Fitting a minibinder to an ArsR family regulator

How does a small protein cover an oily surface while also satisfying the charges beside it? That was the problem posed by this site on a DNA-binding transcriptional regulator of the ArsR family from Hyphomicrobiales. Its helices offered leucines, isoleucines, a cysteine and a phenylalanine, with several acidic side chains close by. Every structure and every effect on binding described here was predicted by computation, not measured.

The target sequence was: MAHHTRLLILCILAEEEKTVGQIEDILGMQQAMVSQQLARLRLEGLVNTRREGRMIYYSVGHSGTVSLLQSLFVMLPDGAEQQG

The starting minibinder, 93 residues long, was: SIVRGVEAILEFARAQGMSPRRTARVLLSFVRLYIKYGRKRGKAEEQQREVLSLLRRLAEEDPEYREFVRVFARFFSLSDEEQREFIRRFRSQ

In silico complex, binder last:
Amino acid sequence: MAHHTRLLILCILAEEEKTVGQIEDILGMQQAMVSQQLARLRLEGLVNTRREGRMIYYSVGHSGTVSLLQSLFVMLPDGAEQQG
Amino acid sequence: SIVRGVEAILEFARAQGMSPRRTARVLLSFVRLYIKYGRKRGKAEEQQREVLSLLRRLAEEDPEYREFVRVFARFFSLSDEEQREFIRRFRSQ
């Protein structure tokens, strides 16, 4: 569950920076769930924040892009090397 | 594979109670990024066909997926830049 949510958040942010409200609006999920995942992603260094007035915009940096790619290949492998 | 990813996201979205429109919105981003940054260089057209084939099979059993087929067929006809804008303008319900 949490892995899919973080994957979707990273996919959204890879297209364009977003506020937490914009992300929750796209996903249809409660703000607490989205905020919790964003906080974890930020602590992991996978997303960056930018302040503009009262708004906080999240974006994917280089490490977030790498994590997105790793998640895509770990969750969705193309071969017999899928053993967990 | 891109098909396994689409299936996983569809199941997750259903479990979360996401509307079909919201589900389509996140799938568009996933599919675009998977094809653009995936390990199978030069396989974009094959992966697009695999996604559409999956969605068409699902639409045979559940009419709700008919819109997914239409949306993704149009999406795959677009250039990379047009796809980014398509996603940006895509409204979830």

The binder met the target mainly through its first two helices. Each substitution was made in the best design so far and judged against it.

Design 1. We began in the binder's first helix with Phe12 to Lys. The phenylalanine ring had rested against the target's Met1, His4, Thr5, Leu8 and Met29. The modelled interaction got weaker, and the variant could not be placed reliably on the target. A charged amine was probably a poor replacement for a ring on this largely nonpolar patch. Phe12 stayed.

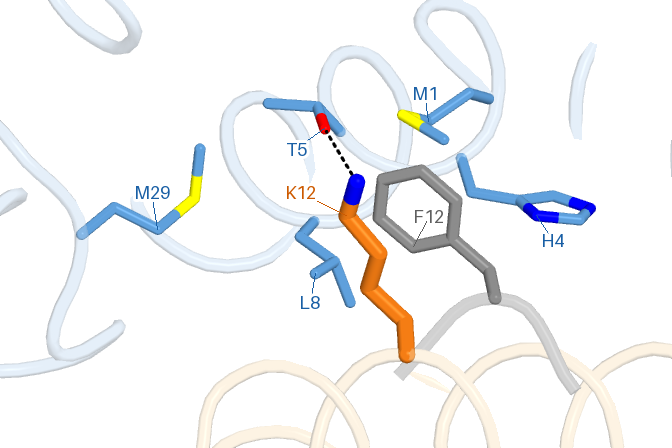
Phe12 to Lys, with the old side chain in gray, the new one in orange, and target Met1, His4, Thr5, Leu8 and Met29 in blue. Throughout, dashed lines are the polar contacts of just the one model drawn; the text follows the consensus of the predictions, so the two can differ.

Design 2. Arg88 to Gln altered a residue in the fifth helix that had formed a salt bridge with target Glu16. By the model, this design was less likely to bind. Its position on the target was uncertain, but neutral glutamine could not form an ion pair, which may explain the loss.

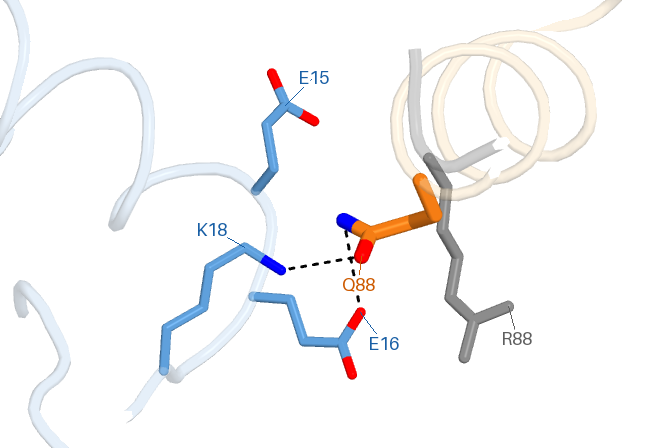
Arg88 to Gln, shown with target Glu15, Glu16 and Lys18.

Design 3. In the second helix, Arg25 to Leu removed a positive charge that had sat near another, the target's Lys18. The modelled interaction weakened, and no dependable arrangement emerged. One might have expected relief from repulsion, so the starting contacts did not explain this result.

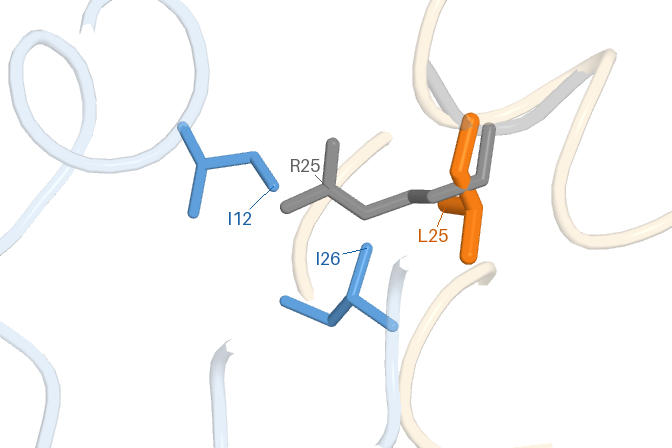
Arg25 to Leu, with the variant overlaid on the earlier design's pose beside target Ile12 and Ile26.

Design 4. Further along that helix came Phe30 to Ile, where the ring had touched target Leu7, Cys11, Leu72 and Leu76. Binding became less likely in the model, and the new contacts could not be assigned. Isoleucine was still hydrophobic, but perhaps too small to span the same surface.

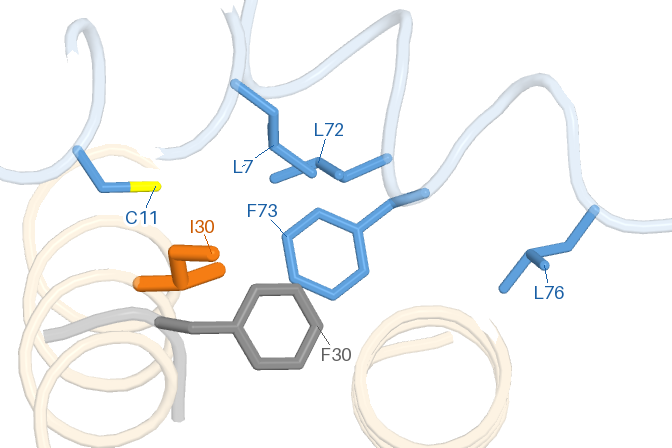
Phe30 to Ile among target Leu7, Cys11, Leu72, Phe73 and Leu76.

Design 5. Arg32 to Glu reversed the charge of a second-helix residue that had paired with target Glu15. The result was a weaker modelled interaction with no well-defined geometry. Presumably an attraction had become a repulsion between carboxylates.

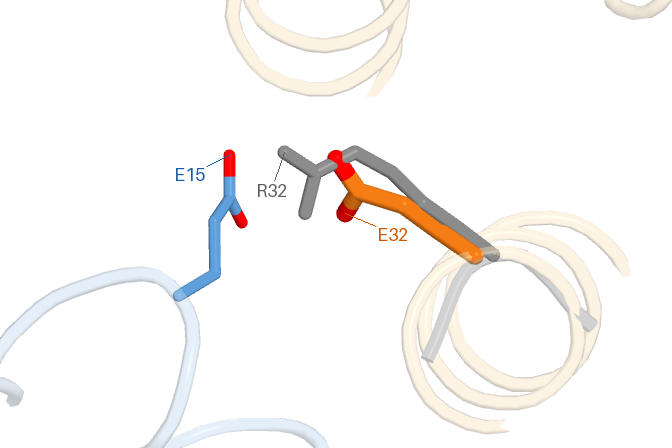
Arg32 to Glu beside target Glu15.

Design 6. In the loop after the second helix, Arg39 to Ile replaced a side chain that had lain against target Phe73. The model made this variant less likely to bind and gave it no trustworthy placement. A branched hydrophobic residue may have suited the loop poorly, though the cause remained unclear.

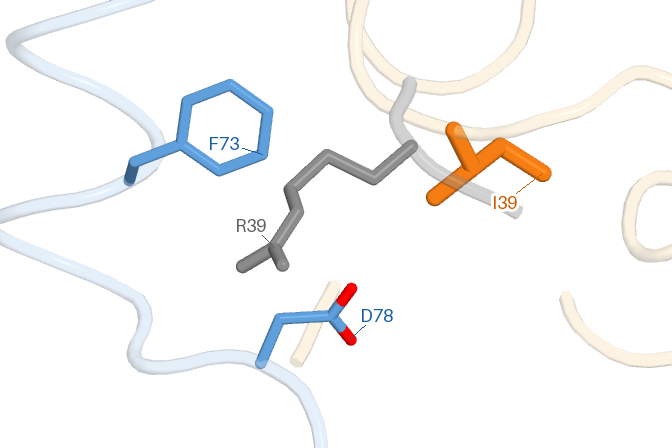
Arg39 to Ile, shown with target Phe73 and Asp78.

Design 7. Tyr37 to Met exchanged a ring late in the second helix, in contact with target Leu69, for a flexible chain. The predicted interaction got weaker. The complex was too uncertain to interpret, but the flat ring may have offered a surface that methionine could not. The starting design remained the best so far.

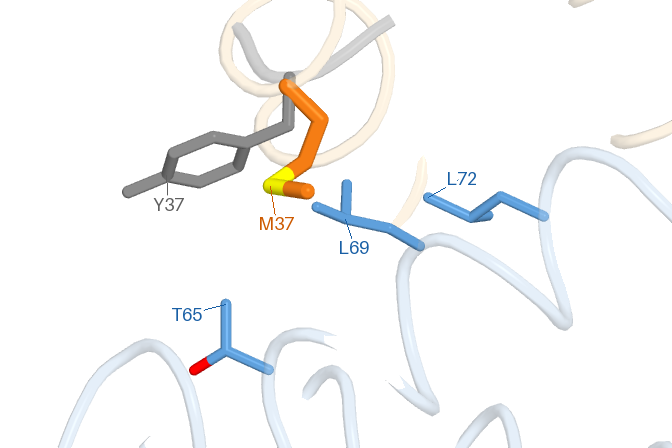
Tyr37 to Met, with the variant overlaid on the earlier design's pose near target Thr65, Leu69 and Leu72.

Design 8. One turn back, Leu33 to Val shortened a side chain that had touched target Cys11 and Ala14. The modelled interaction got much stronger. Valine kept the contact with Cys11 and met target Leu68, and its compactness plausibly let the helix settle more comfortably. This became the best design so far, and Val33 was carried forward.

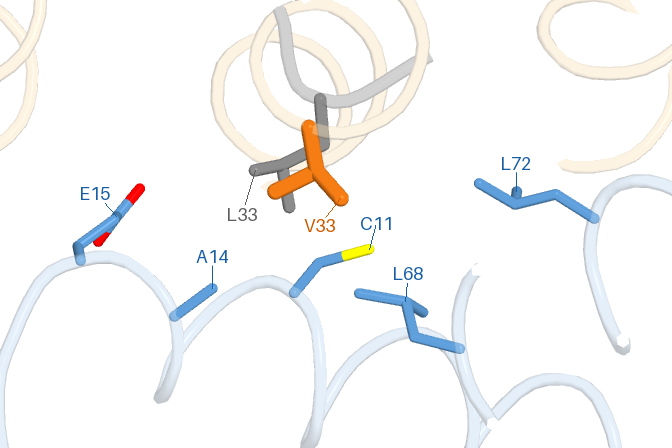
Leu33 to Val among target Cys11, Ala14, Glu15, Leu68 and Leu72.

Design 9. Arg88 to Lys preserved the charge of a residue that both leaned on target Glu16 and formed a salt bridge with it. By the model, binding was far less likely, with no reliable structure for the complex. Since glutamine had also lost ground, arginine's reach and broad guanidinium group probably mattered beyond charge alone.

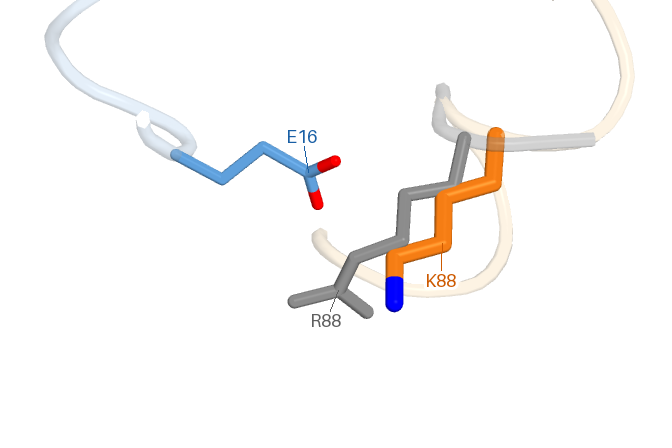
Arg88 to Lys beside target Glu16.

Design 10. Val33 to Gln put a longer, polar side chain where valine had touched target Cys11 and Leu68. The modelled interaction weakened. Glutamine lay against target Cys11 and Ala14, neighbours that likely offered its amide little compensation for leaving water. Val33 was retained.

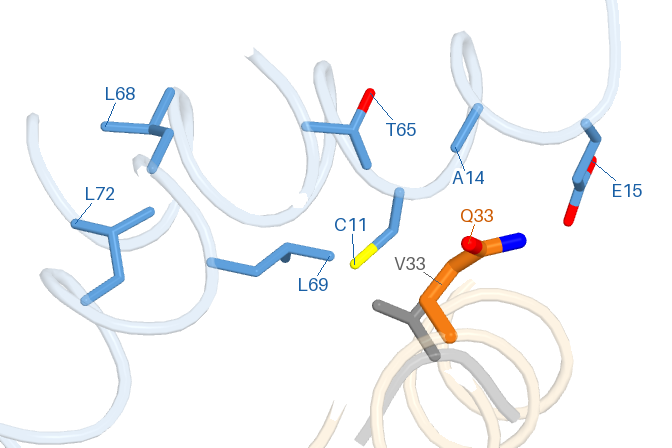
Val33 to Gln, with target residues including Cys11, Ala14 and Leu68.

Design 11. Ser29 to Ile changed a second-helix residue that had touched target Cys11 and hydrogen-bonded to Glu15. Here the modelled interaction grew stronger. Isoleucine nestled against target Cys11 and Ile12. Elsewhere, binder Arg25 gained a salt bridge to target Asp25 and no longer sat near Lys18, binder Lys36 paired with target Glu15, and Val33 reached target Ala14. Binder Arg22 and Phe30 lost their packing against target Ile26 and Leu7, respectively. The added hydrophobic burial and ion pairs probably outweighed what was lost. Ile29 joined Val33 in the best design so far.

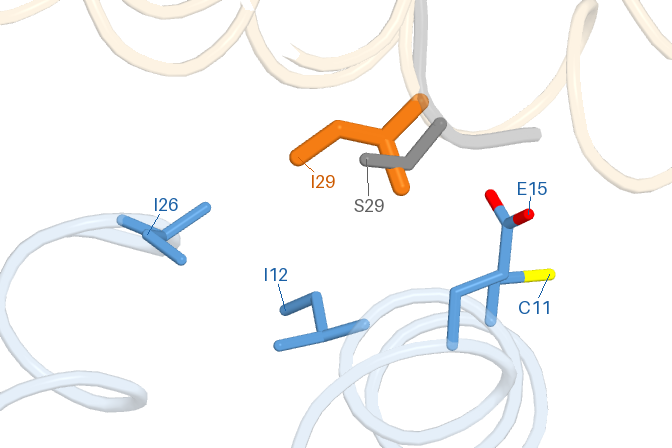
Ser29 to Ile among target Cys11, Ile12, Glu15 and Ile26.

Design 12. Val33 to Glu introduced an acid where valine now rested on target Cys11 and Ala14. The model found this design much less likely to bind and could not settle on its placement. Burying a negative charge, especially near target Glu15, was the likely cost.

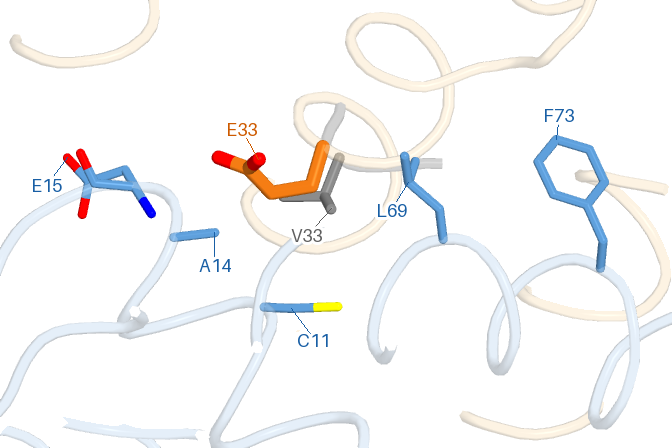
Val33 to Glu, shown with target Cys11, Ala14, Glu15, Leu69 and Phe73.

Design 13. Val33 to Phe brought a large ring to that same contact with target Cys11 and Ala14. The predicted interaction was weaker. Phenylalanine kept both neighbours and added target Leu68, Leu69 and Leu72, so touching more did not mean fitting better. As with the original leucine, its bulk may have disturbed the seating of the helix.

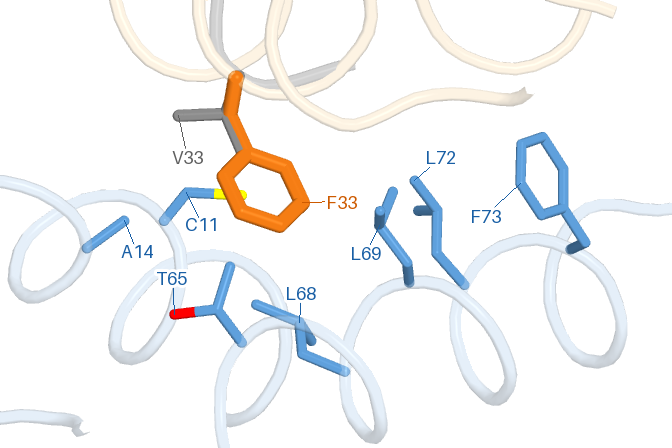
Val33 to Phe, with target residues including Cys11, Ala14, Leu68, Leu69 and Leu72.

Design 14. Ile29 to Leu moved the branch point of the side chain that sat on target Cys11 and Ile12. Binding became less likely, by the model. Leucine only grazed target Ile12 and Ile26, although binder Gln16 picked up target Met1. Because these two amino acids are isomers, shape seemed the deciding factor. Ile29 stayed.

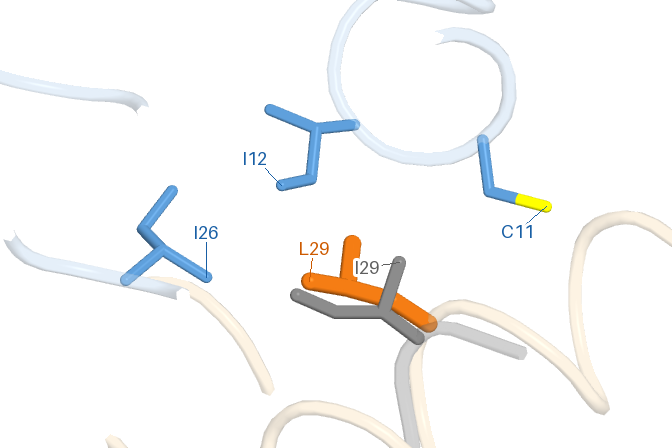
Ile29 to Leu near target Cys11, Ile12 and Ile26.

Design 15. Val33 to Ser placed a small hydroxyl-bearing residue where valine had covered target Cys11 and Ala14. The modelled interaction lost strength. Serine touched only Cys11. Binder Tyr37 shifted its packing from target Glu15 to Ala14 and Leu69, and binder Phe30 regained target Leu7. These adjustments apparently could not make up for valine's nonpolar surface.

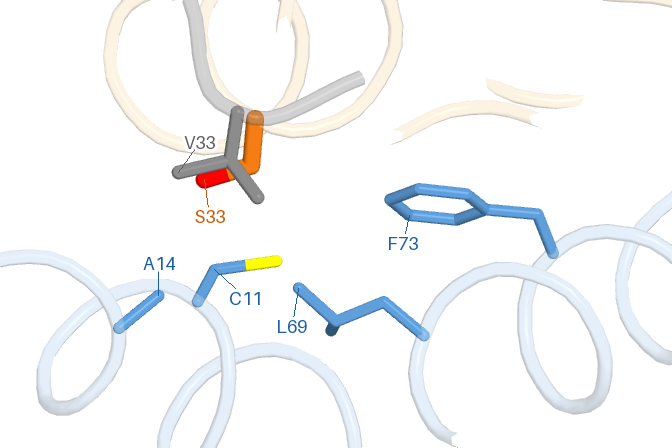
Val33 to Ser among target Cys11, Ala14, Leu69 and Phe73.

Design 16. Arg39 to Lys returned us to the loop, where arginine by now lay against target Gln70. The modelled interaction was essentially unchanged. Lysine touched target Gln70 and Val74, binder Arg4 formed a salt bridge with target Asp78, and Ile29 reached target Ile26. The extra contacts brought no clear advantage, and Arg39 was kept.

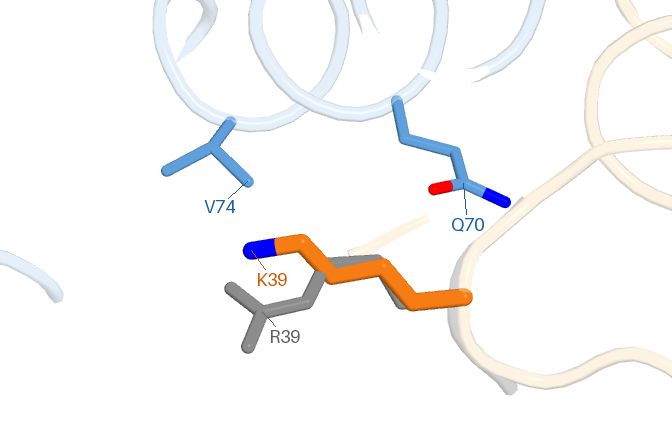
Arg39 to Lys beside target Gln70 and Val74.

Design 17. Arg39 to Thr took both length and charge from the residue touching target Gln70. By the model, this design was about as likely to bind, and it was not adopted. Threonine made no consistent contact with the target, suggesting that this position contributed little once Ile29 and Val33 were present. The earlier isoleucine substitution had been tested without them.

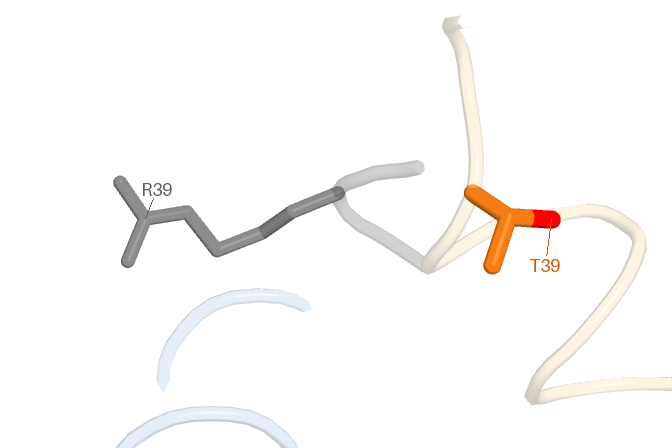
Arg39 to Thr, with the old binder overlaid on the new pose and no target residue near enough to draw.

Design 18. In the first helix, Ala8 to Ser added a hydroxyl to a residue that had just brushed target His4 and Leu76. The predicted interaction held about level. Serine hydrogen-bonded to His4, and binder Phe30 touched target Leu7. The new bond may merely have replaced one with water. Ala8 remained.

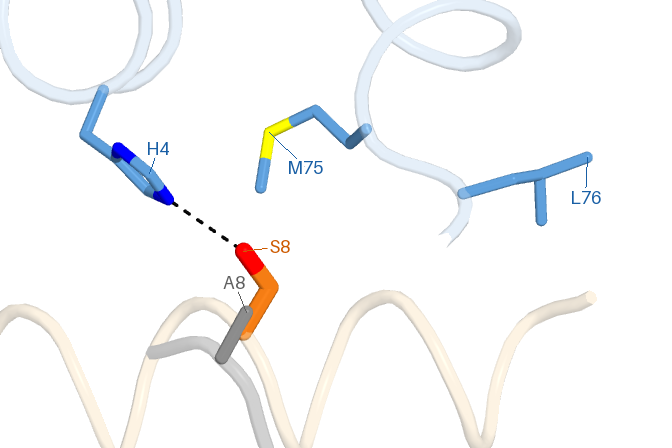
Ala8 to Ser near target His4, Met75 and Leu76.

Design 19. Gln16 to Arg lengthened a first-helix side chain that had made glancing contact with target Met1 and Met29. The likelihood of binding hardly moved in the model. Arginine lay more fully against both methionines, and binder Ile29 touched target Ile26, but these additions were perhaps too peripheral to matter. The substitution was not carried forward.

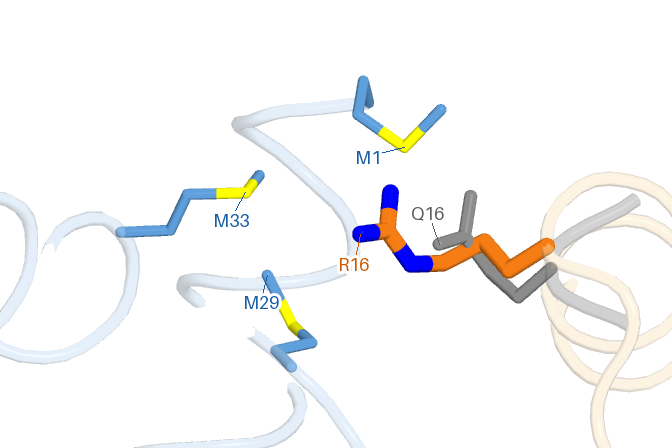
Gln16 to Arg near target Met1, Met29 and Met33.

The best design overall was design 11, which combined Leu33 to Val with Ser29 to Ile. Its modelled interaction was much stronger than that of the starting design, and its interface was predicted with confidence.

Its sequence was: SIVRGVEAILEFARAQGMSPRRTARVLLIFVRVYIKYGRKRGKAEEQQREVLSLLRRLAEEDPEYREFVRVFARFFSLSDEEQREFIRRFRSQ

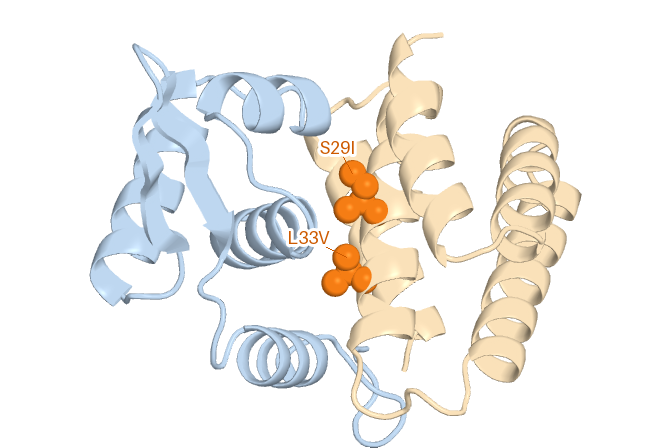
The final complex, with the target in pale blue, the binder in pale orange, and the substituted side chains Ile29 and Val33 as orange spheres.

So what did this target want from a binder? The predictions favored closely fitted, beta-branched hydrophobic residues around target Cys11: isoleucine at binder position 29, reaching target Ile12, and valine at 33, reaching target Ala14. Leucine did less well at both positions, and 33 also disfavored a bulky ring, polar groups and especially an acid. In the starting design, the predictions preferred the aromatic residues at binder positions 12, 30 and 37, although each faced only one alternative.

Around that core, they favored positive side chains facing the target's acids, with binder Arg25 paired to target Asp25, Arg32 and Lys36 to Glu15, and Arg88 to Glu16. They argued against leucine at 25, a reversed charge at 32, and even lysine at 88. Binder positions 8, 16 and 39 tolerated the polar replacements tried in the best design, but added contacts there brought no predicted gain. Above all, the model favored a snug hydrophobic centre bordered by well-placed positive charges.